Side-chain swaps in a minibinder against GDP-mannose pyrophosphatase

The surface this binder covers, on GDP-mannose pyrophosphatase from Planctomycetota, is a stretch of beta strands with an adjoining loop and the C-terminal helix. It mixes nonpolar side chains with several arginines.

Target sequence: MSENVELLLETSRFRVVEHILSTGEGKNSLRRQVIEHPGSVAIIPLLEGDRVCLIRNFRIAVEKTLIELPAGTIDPPESPANTAERELQEETGYLAERWLGLPGFYLSPGILHERMHLFVADHLTAGPTARESGEEIENLIVPWDDAVAMVLSGEIEDAKTVVGILLWDRLRKG

Starting binder, 79 residues: RDVFEERAYARLILELVEEDPSNLEVAKKFAESKGMIVDQDQTDPEDFLNSMFAYLLVKGYSGKQIYDEFLEFKEEYNQ

Backbone model:
């Protein structure tokens, strides 16, 4: 059995490749297309009073503003943990003193090679640039139980956010 | 229970894997011995240990139990 990988498309943001599989028995090959991606992080930022910091994020692919956990693409060679710290501050303005890694997962592995690395952060403080200039982040801070209700009602539609909220809800309750 | 405190024990095992990468295989066998279905192709130690601890914490283990039992398993595995 042999396999070839051919580049089909390369953009500044992603690559599409085709895996060509043959049985070695003279049968026709199978072709499977994959979008290559360096991986991502998502952060569950916990605030005092049993609240969570979500964001509103416009997603061109669905032409809709979604309610999401703060998240971002890993820029190798940056580690997932360092990426999570950077993305939390960039997207929400928060720093966190305490971090916990949760189980990772794939988002849509039928066509996309993207590993999501999930983190919880707490003991949040405003970042060093708590100045007014230039950076307007649309934080959506809600009680934890409201975030869970938004997942259950379908108001939250973003998969990593659904997984993150439900996974943490289960883990913190024992 | 404080899930952050339980995570401190995962860090201790991660340090053992960083010192000796063969400890990732030991951790996988340990997890299997506890009933976890393990992805044998997983190569990221932190990602694996996060999953193992989440699995065992949900099954009622404490982080200290996991660490202590891992050390015992590791000693037996190396014989």
């Amino acid at each position: 059995m042999s396999e070839n990988v051919e580049l089909l498309l390369e953009t500044s943001r992603f690559r599409v490749v085709e895996h060509i599989l043959s049985t070695g028995e003279g049968k026709n090959s199978l072709r499977r297309q994959v979008i290559e991606h360096p991986g991502s992080v998502a952060i569950i930022p916990l605030l005092e009073g049993d609240r969570v910091c979500l964001i509103r994020n416009f997603r061109i692919a669905v032409e809709k503003t979604l309610i999401e956990l703060p998240a971002g693409t890993i820029d190798p060679p940056e580690s997932p943990a360092n990426t999570a710290e950077r993305e939390l501050q960039e997207e929400t303005g928060y720093l966190a003193e305490r971090w916990l890694g949760l189980p990772g997962f794939y988002l849509s592995p039928g066509i996309l090679h993207e590993r999501m690395h999930l983190f919880v952060a707490d003991h949040l403080t405003a970042g060093p640039t708590a100045r007014e200039s230039g950076e307007e982040i649309e934080n959506l801070i809600v009680p934890w139980d409201d975030a869970v209700a938004m997942v259950l009602s379908g108001e939250i539609e973003d998969a990593k956010t659904v997984v993150g909220i439900l996974l943490w809800d289960r883990l913190r309750k024992g | 229970r404080d899930v952050f405190e339980e995570r401190a024990y995962a860090r201790l095992i991660l340090e053992l894997v960083e010192e000796d990468p063969s400890n990732l295989e030991v951790a996988k066998k340990f997890a299997e011995s506890k009933g976890m279905i393990v992805d044998q192709d997983q190569t990221d130690p932190e990602d694996f240990l996060n999953s193992m601890f989440a699995y065992l914490l949900v099954k009622g283990y404490s982080g200290k139990q996991i660490y202590d039992e891992f050390l015992e398993f590791k000693e037996e595995y190396n014989q």

The binder approaches mainly with its first and third helices. The first lies against the target's strand residues around Leu100 and Val120 and reaches Trp168 and Arg172 on the target's helix. The third follows the target's Gly101 to Gly104 and reaches Arg115. Swaps are always in the binder, and residues numbered above 79 are always the target's. All the structures and binding outcomes here come from a model, and none has been measured.

Variant 1. Predicted affinity following Arg1 to His and Phe4 to Leu turns out lower. In the starting design Arg1 only grazes the target's Leu171 and Gly174, whereas Phe4, on the first helix, nestles among Arg98, Trp99, Leu100, Val120, Asp122 and Trp168. The variant cannot be docked reliably. Losing the broad ring is the likelier cause, though the swaps are not separated. The start remains the running best.

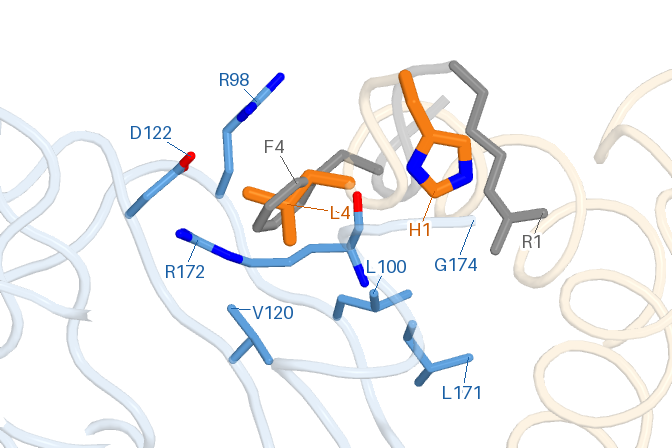
Phe4 to Leu and Arg1 to His near the target's Arg98, Leu100, Val120 and Leu171, with old side chains gray, new ones orange and target residues blue. Each close-up shows one of several predicted models, with close polar atoms joined by dashes; a bond that most other predictions lack is treated as absent in the text.

Variant 2. For Leu12 to Glu and Gln40 to Tyr, the model expects binding to hold. Position 12 is on the first helix and position 40 in a loop. Neither has a lasting contact with the target before or after, which probably explains why such different chemistry is tolerated. Neither swap is kept.

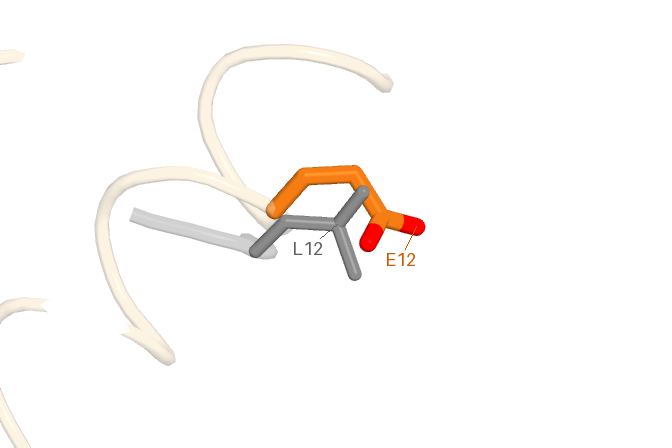
Leu12 to Glu, with no target residue near enough to be drawn.

Variant 3. If Val58 were changed to Ile, binding would probably be untouched. On the third helix, valine just brushes the target's Arg170 and Leu171, and isoleucine's extra carbon lets it rest against both. The closer contact brings no clear predicted benefit, so valine stays.

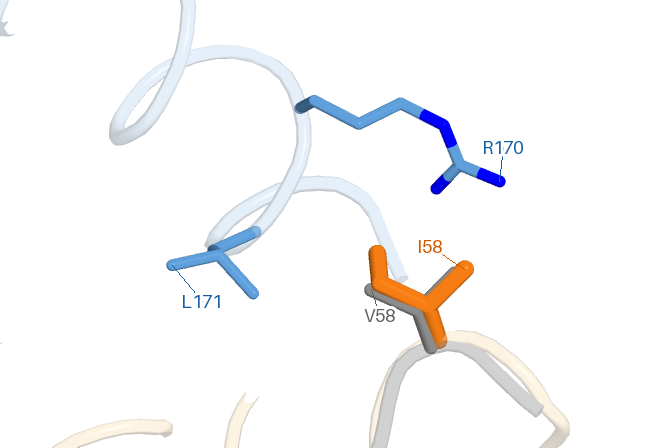
Val58 to Ile beside the target's Arg170 and Leu171.

Variant 4. Adding Phe4 to Ile and Asp47 to Leu should make predicted binding weaker. Asp47, on the third helix, forms a salt bridge with the target's Arg115 and a hydrogen bond to the backbone of Gly104, and leucine's side chain can make neither. Isoleucine, meanwhile, lacks the flat face of Phe4. The model finds no dependable placement, and either loss could be responsible. Both swaps are dropped.

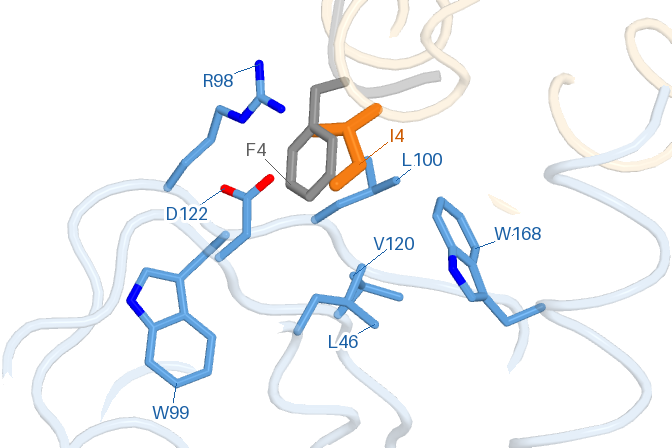
Phe4 to Ile among the target's Arg98, Trp99, Leu100, Val120, Asp122 and Trp168.

Variant 5. With Phe4 to Tyr and Ala54 to Leu, the modelled binding is probably looser than in the running best. Tyrosine keeps the ring but brings a hydroxyl that needs room and a partner. Ala54, on the third helix, sits against the target's Pro103, where leucine may be too bulky. With no trustworthy complex to inspect, crowding at either position is only a guess. The pair is set aside.

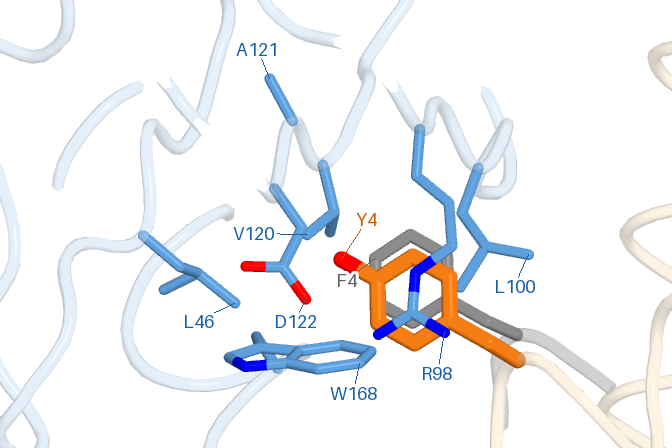
Phe4 to Tyr near the target's Arg98, Leu100, Val120, Ala121, Asp122 and Trp168.

Variant 6. Carrying Asn50 to Leu and Ser51 to Ile, the binder is impaired in predicted binding. Asn50 lies along the target's Gly101 and Leu102, and Ser51 skims Pro103. The variant's position on the target becomes uncertain. Two branched, greasy side chains may fit poorly where the third helix runs close to the target's backbone. The original residues stay.

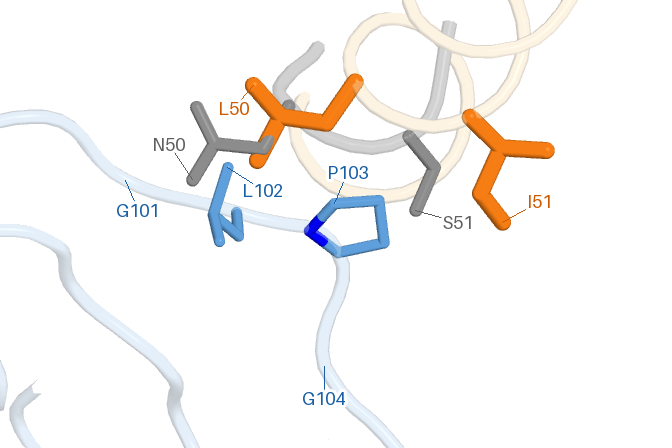
Asn50 to Leu and Ser51 to Ile along the target's Gly101, Leu102, Pro103 and Gly104.

Variant 7. Computed affinity following Phe4 to Glu and Arg7 to Gln turns out lower. Arg7, a helical turn beyond Phe4, leans on the target's Leu100. No convincing complex emerges. Glutamate replaces the ring with a charge beside the target's Leu100, Val120 and acidic Asp122, making it the more obvious suspect, although the pairing prevents a firm verdict. The start is still the running best.

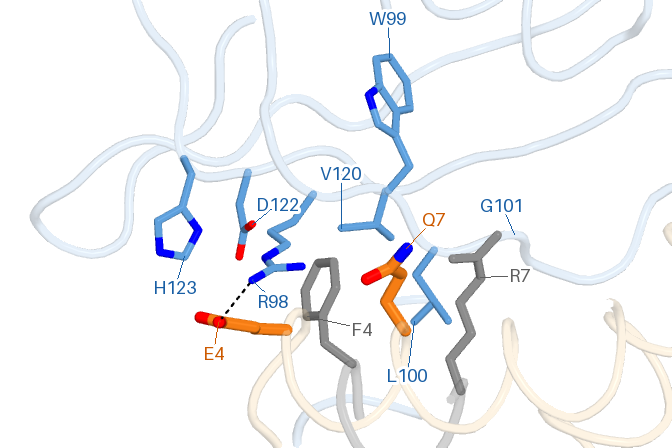
Phe4 to Glu and Arg7 to Gln near the target's Arg98, Trp99, Leu100, Val120 and Asp122.

Variant 8. For Val3 to Leu and Val58 to Leu, the model expects binding to rise. Leu3, on the first helix, keeps valine's contacts with the target's Trp168 and Arg172. Leu58 settles against Leu171 and Gly174, while the binder's Phe4 loses touch with Trp168. The longer side chains plausibly fit the target's C-terminal helix better, but neither can take the credit alone. Both go into the new running best.

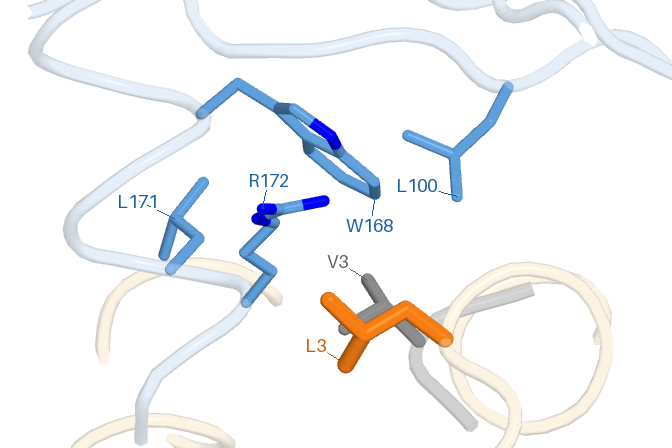
Val3 to Leu beside the target's Leu100, Trp168, Leu171 and Arg172.

Variant 9. If Asp47 to Glu and Lys64 to Glu were made, binding would probably be improved. Glu47 keeps the salt bridge to the target's Arg115 and gives up the Gly104 hydrogen bond, instead lying against His117 and hydrogen bonding to it. Position 64, on the fourth helix, stays out of contact. Glutamate's reach at 47 is the visible explanation, though a more negative binder might also suit this arginine-rich surface. Both are carried forward.

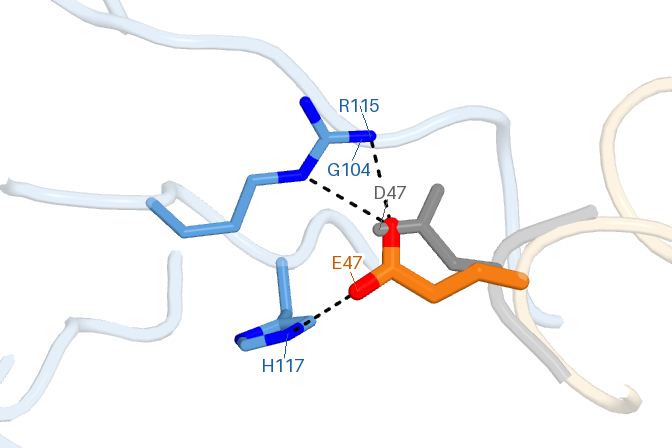
Asp47 to Glu with the target's Gly104, Arg115 and His117.

Variant 10. Adding Asn50 to Ala should make predicted binding much weaker. Alanine still meets the target's Leu102 but no longer reaches Gly101, and the binder's Glu47 stops resting against His117. Since this swap stands alone, the cost belongs to position 50. Asparagine's compact amide seems to seat the third helix in a way a methyl group cannot, and it is retained.

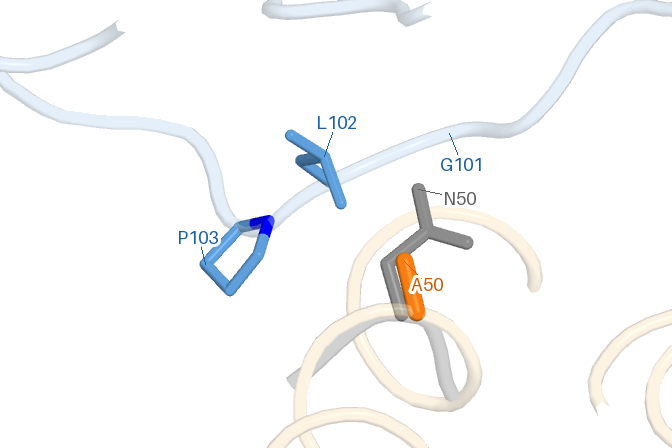
Asn50 to Ala against the target's Gly101, Leu102 and Pro103.

Variant 11. With Leu3 to Asp and Leu58 to Asp, the modelled binding is probably far looser than in the running best. There, Leu3 touches the target's Trp168, Leu171 and Arg172, and Leu58 touches Arg170 and Leu171. The aspartate variant has no credible docked arrangement. Despite the arginines, this patch appears to offer mainly nonpolar surface, where short carboxylates would lose water with little in return. The leucines stay.

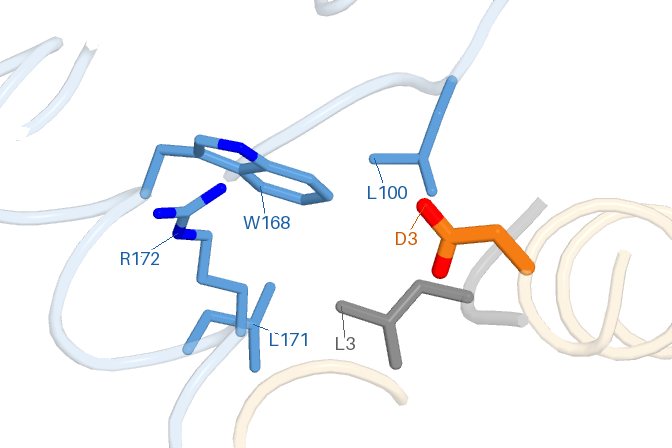
Leu3 to Asp, laid onto the earlier design's pose, near the target's Leu100, Trp168, Leu171 and Arg172.

Variant 12. Carrying Leu3 to Ala and Gln42 to Asn, the binder is severely impaired in predicted binding. Alanine keeps the target's Trp168 but loses Leu171 and Arg172. In the binder's loop, Gln42 has only a glancing contact with Arg115, and asparagine has none that persists. The shrinkage at position 3 probably matters more, since more packing disappears there. Neither swap is adopted.

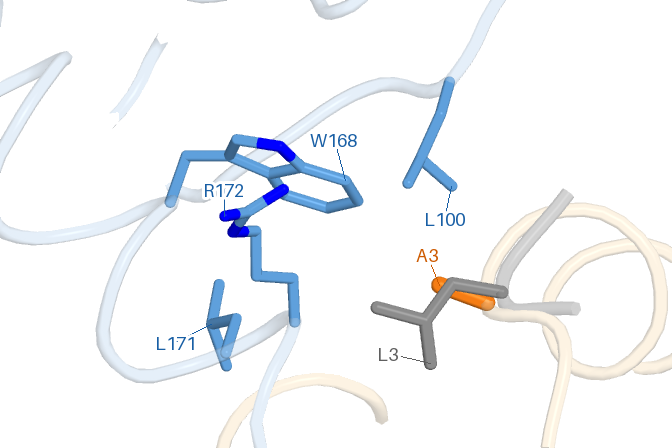
Leu3 to Ala near the target's Leu100, Trp168, Leu171 and Arg172.

Variant 13. Predicted affinity following Arg7 to Phe turns out higher. Both side chains lie on the target's Leu100, and the binder's Glu47 actually loses its hydrogen bond to His117, so no new partner explains the gain. The ring may cover the leucine better, or removing a positive charge may help against this basic surface. Phe7 joins the running best.

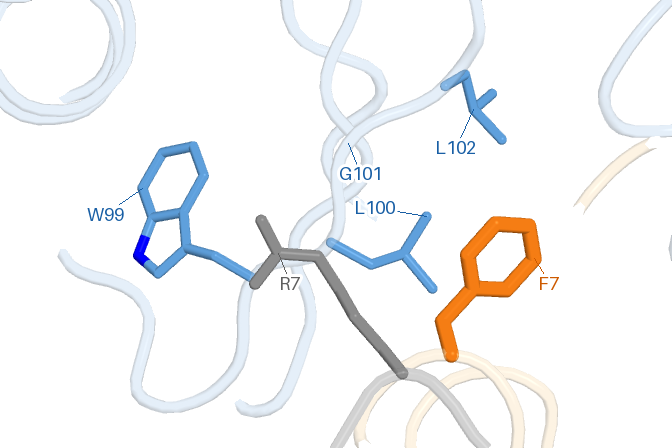
Arg7 to Phe beside the target's Trp99, Leu100, Gly101 and Leu102.

Variant 14. For Phe7 to Asn, the model expects binding to hold. Asparagine also rests on the target's Leu100, and the binder's Leu58 picks up Gly174. With a small polar residue doing about as well as a ring, the previous gain looks more like a benefit of removing arginine than of adding an aromatic. Phe7 stays.

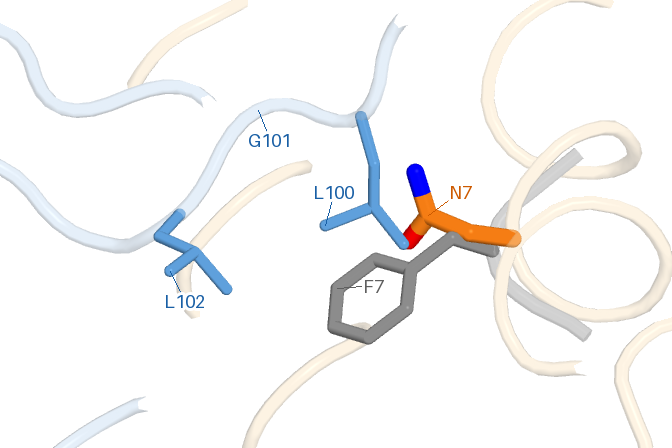
Phe7 to Asn beside the target's Leu100, Gly101 and Leu102.

Variant 15. If Leu3 were changed to Gln, binding would probably be compromised. Glutamine touches the target's Trp168 and Leu171 and hydrogen bonds to the Leu171 backbone, but loses Arg172. The binder's Glu47 also regains its hydrogen bond to His117. The added polar bonds apparently do not repay the loss of leucine's nonpolar bulk, and leucine is kept.

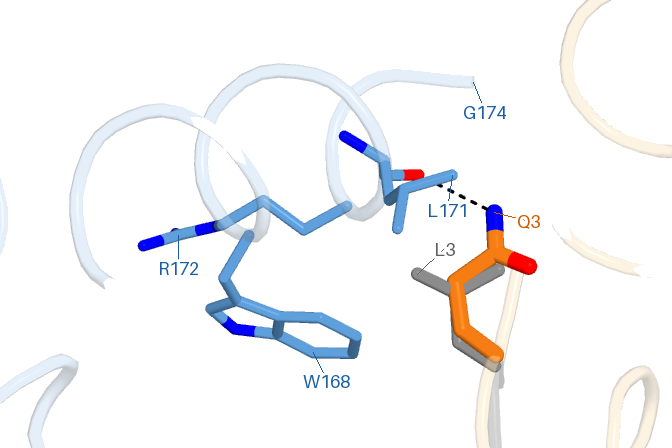
Leu3 to Gln with the target's Trp168, Leu171, Arg172 and Gly174.

Variant 16. Adding Ala54 to Asp should make predicted binding much weaker. Aspartate keeps the target's Pro103 and also reaches Leu171, while the binder's Phe4 recovers Trp168. There is more contact, but the carboxylate lies between nonpolar side chains with no evident charged partner, which probably accounts for the penalty. Alanine remains.

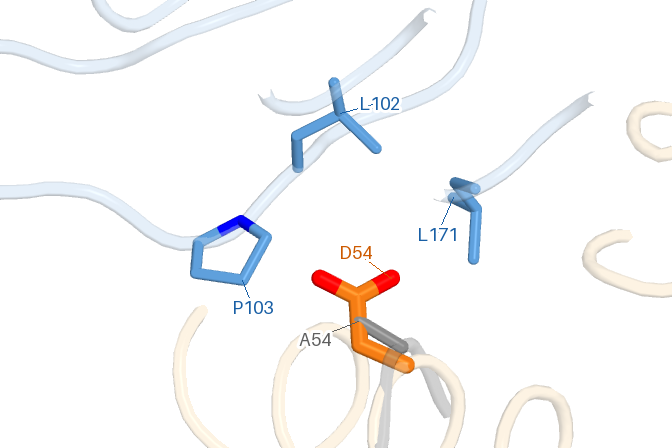
Ala54 to Asp near the target's Leu102, Pro103 and Leu171.

Variant 17. With Leu3 to Val and Glu47 to Asp, the modelled binding is probably far looser than in the running best. Both swaps restore starting residues. Val3 still touches the target's Trp168, Leu171 and Arg172, and Asp47 still pairs with Arg115. Elsewhere, the binder's Phe4 trades Ala121 for Trp168, and Asn50 gains a hydrogen bond to the Gly101 backbone. These contacts do not explain so large a drop. The extra length seems to matter at one or both positions, and the reversions are rejected.

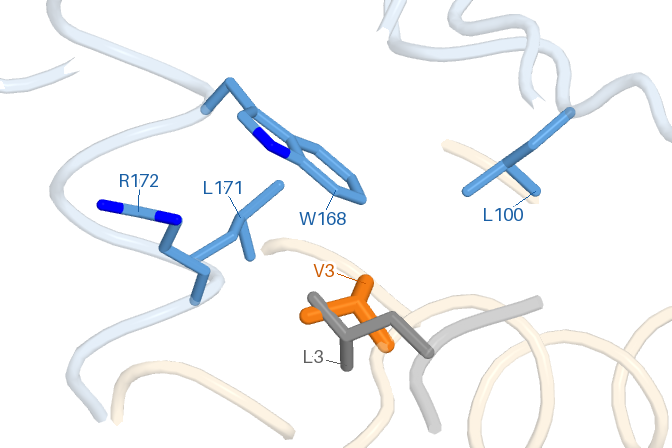
Leu3 to Val near the target's Leu100, Trp168, Leu171 and Arg172.

The best design overall is variant 13, which carries Val3 to Leu, Arg7 to Phe, Asp47 to Glu, Val58 to Leu and Lys64 to Glu. It is predicted to bind far better than the start, and the model is confident of its interface.

Final binder: RDLFEEFAYARLILELVEEDPSNLEVAKKFAESKGMIVDQDQTDPEEFLNSMFAYLLLKGYSGEQIYDEFLEFKEEYNQ

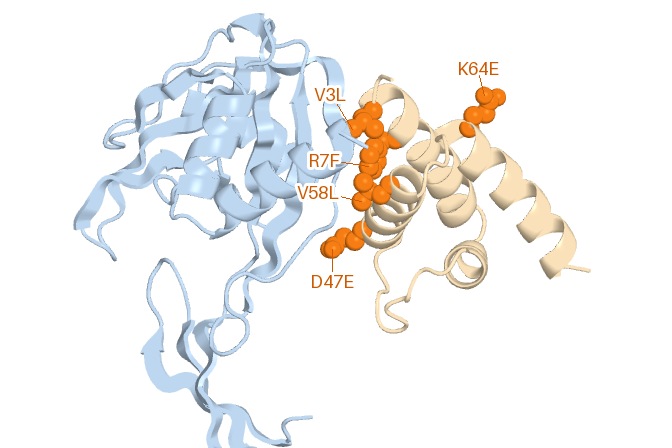
The whole final complex, with the target pale blue, the binder pale orange and side chains that differ from the start as orange spheres.

On the binder's first helix, the predictions favor leucine at 3, against the target's Trp168, Leu171 and Arg172, over smaller or polar residues. They favor phenylalanine at 4, among the target's strand residues around Leu100 and Val120, though every replacement there came with a second swap. Position 7, over Leu100, does better with phenylalanine or asparagine than with arginine. Just before this helix, Asp2 pairs with the target's Arg98, but was never varied.

On the third helix, they favor glutamate at 47 for the target's Arg115, asparagine at 50 along Gly101 and Leu102, and small residues at 51 and 54 against Pro103. Position 58 suits an aliphatic side chain, here leucine, on Arg170 and Leu171. The support for 47, 51 and 58 comes from paired swaps and is less certain.

The predictions argue against trimming Asn50, crowding the target's loop, or putting carboxylates on its nonpolar patches, even with arginines nearby. An extra contact or hydrogen bond is not enough by itself, and the favored side chains are those whose size and polarity match the surface they cover.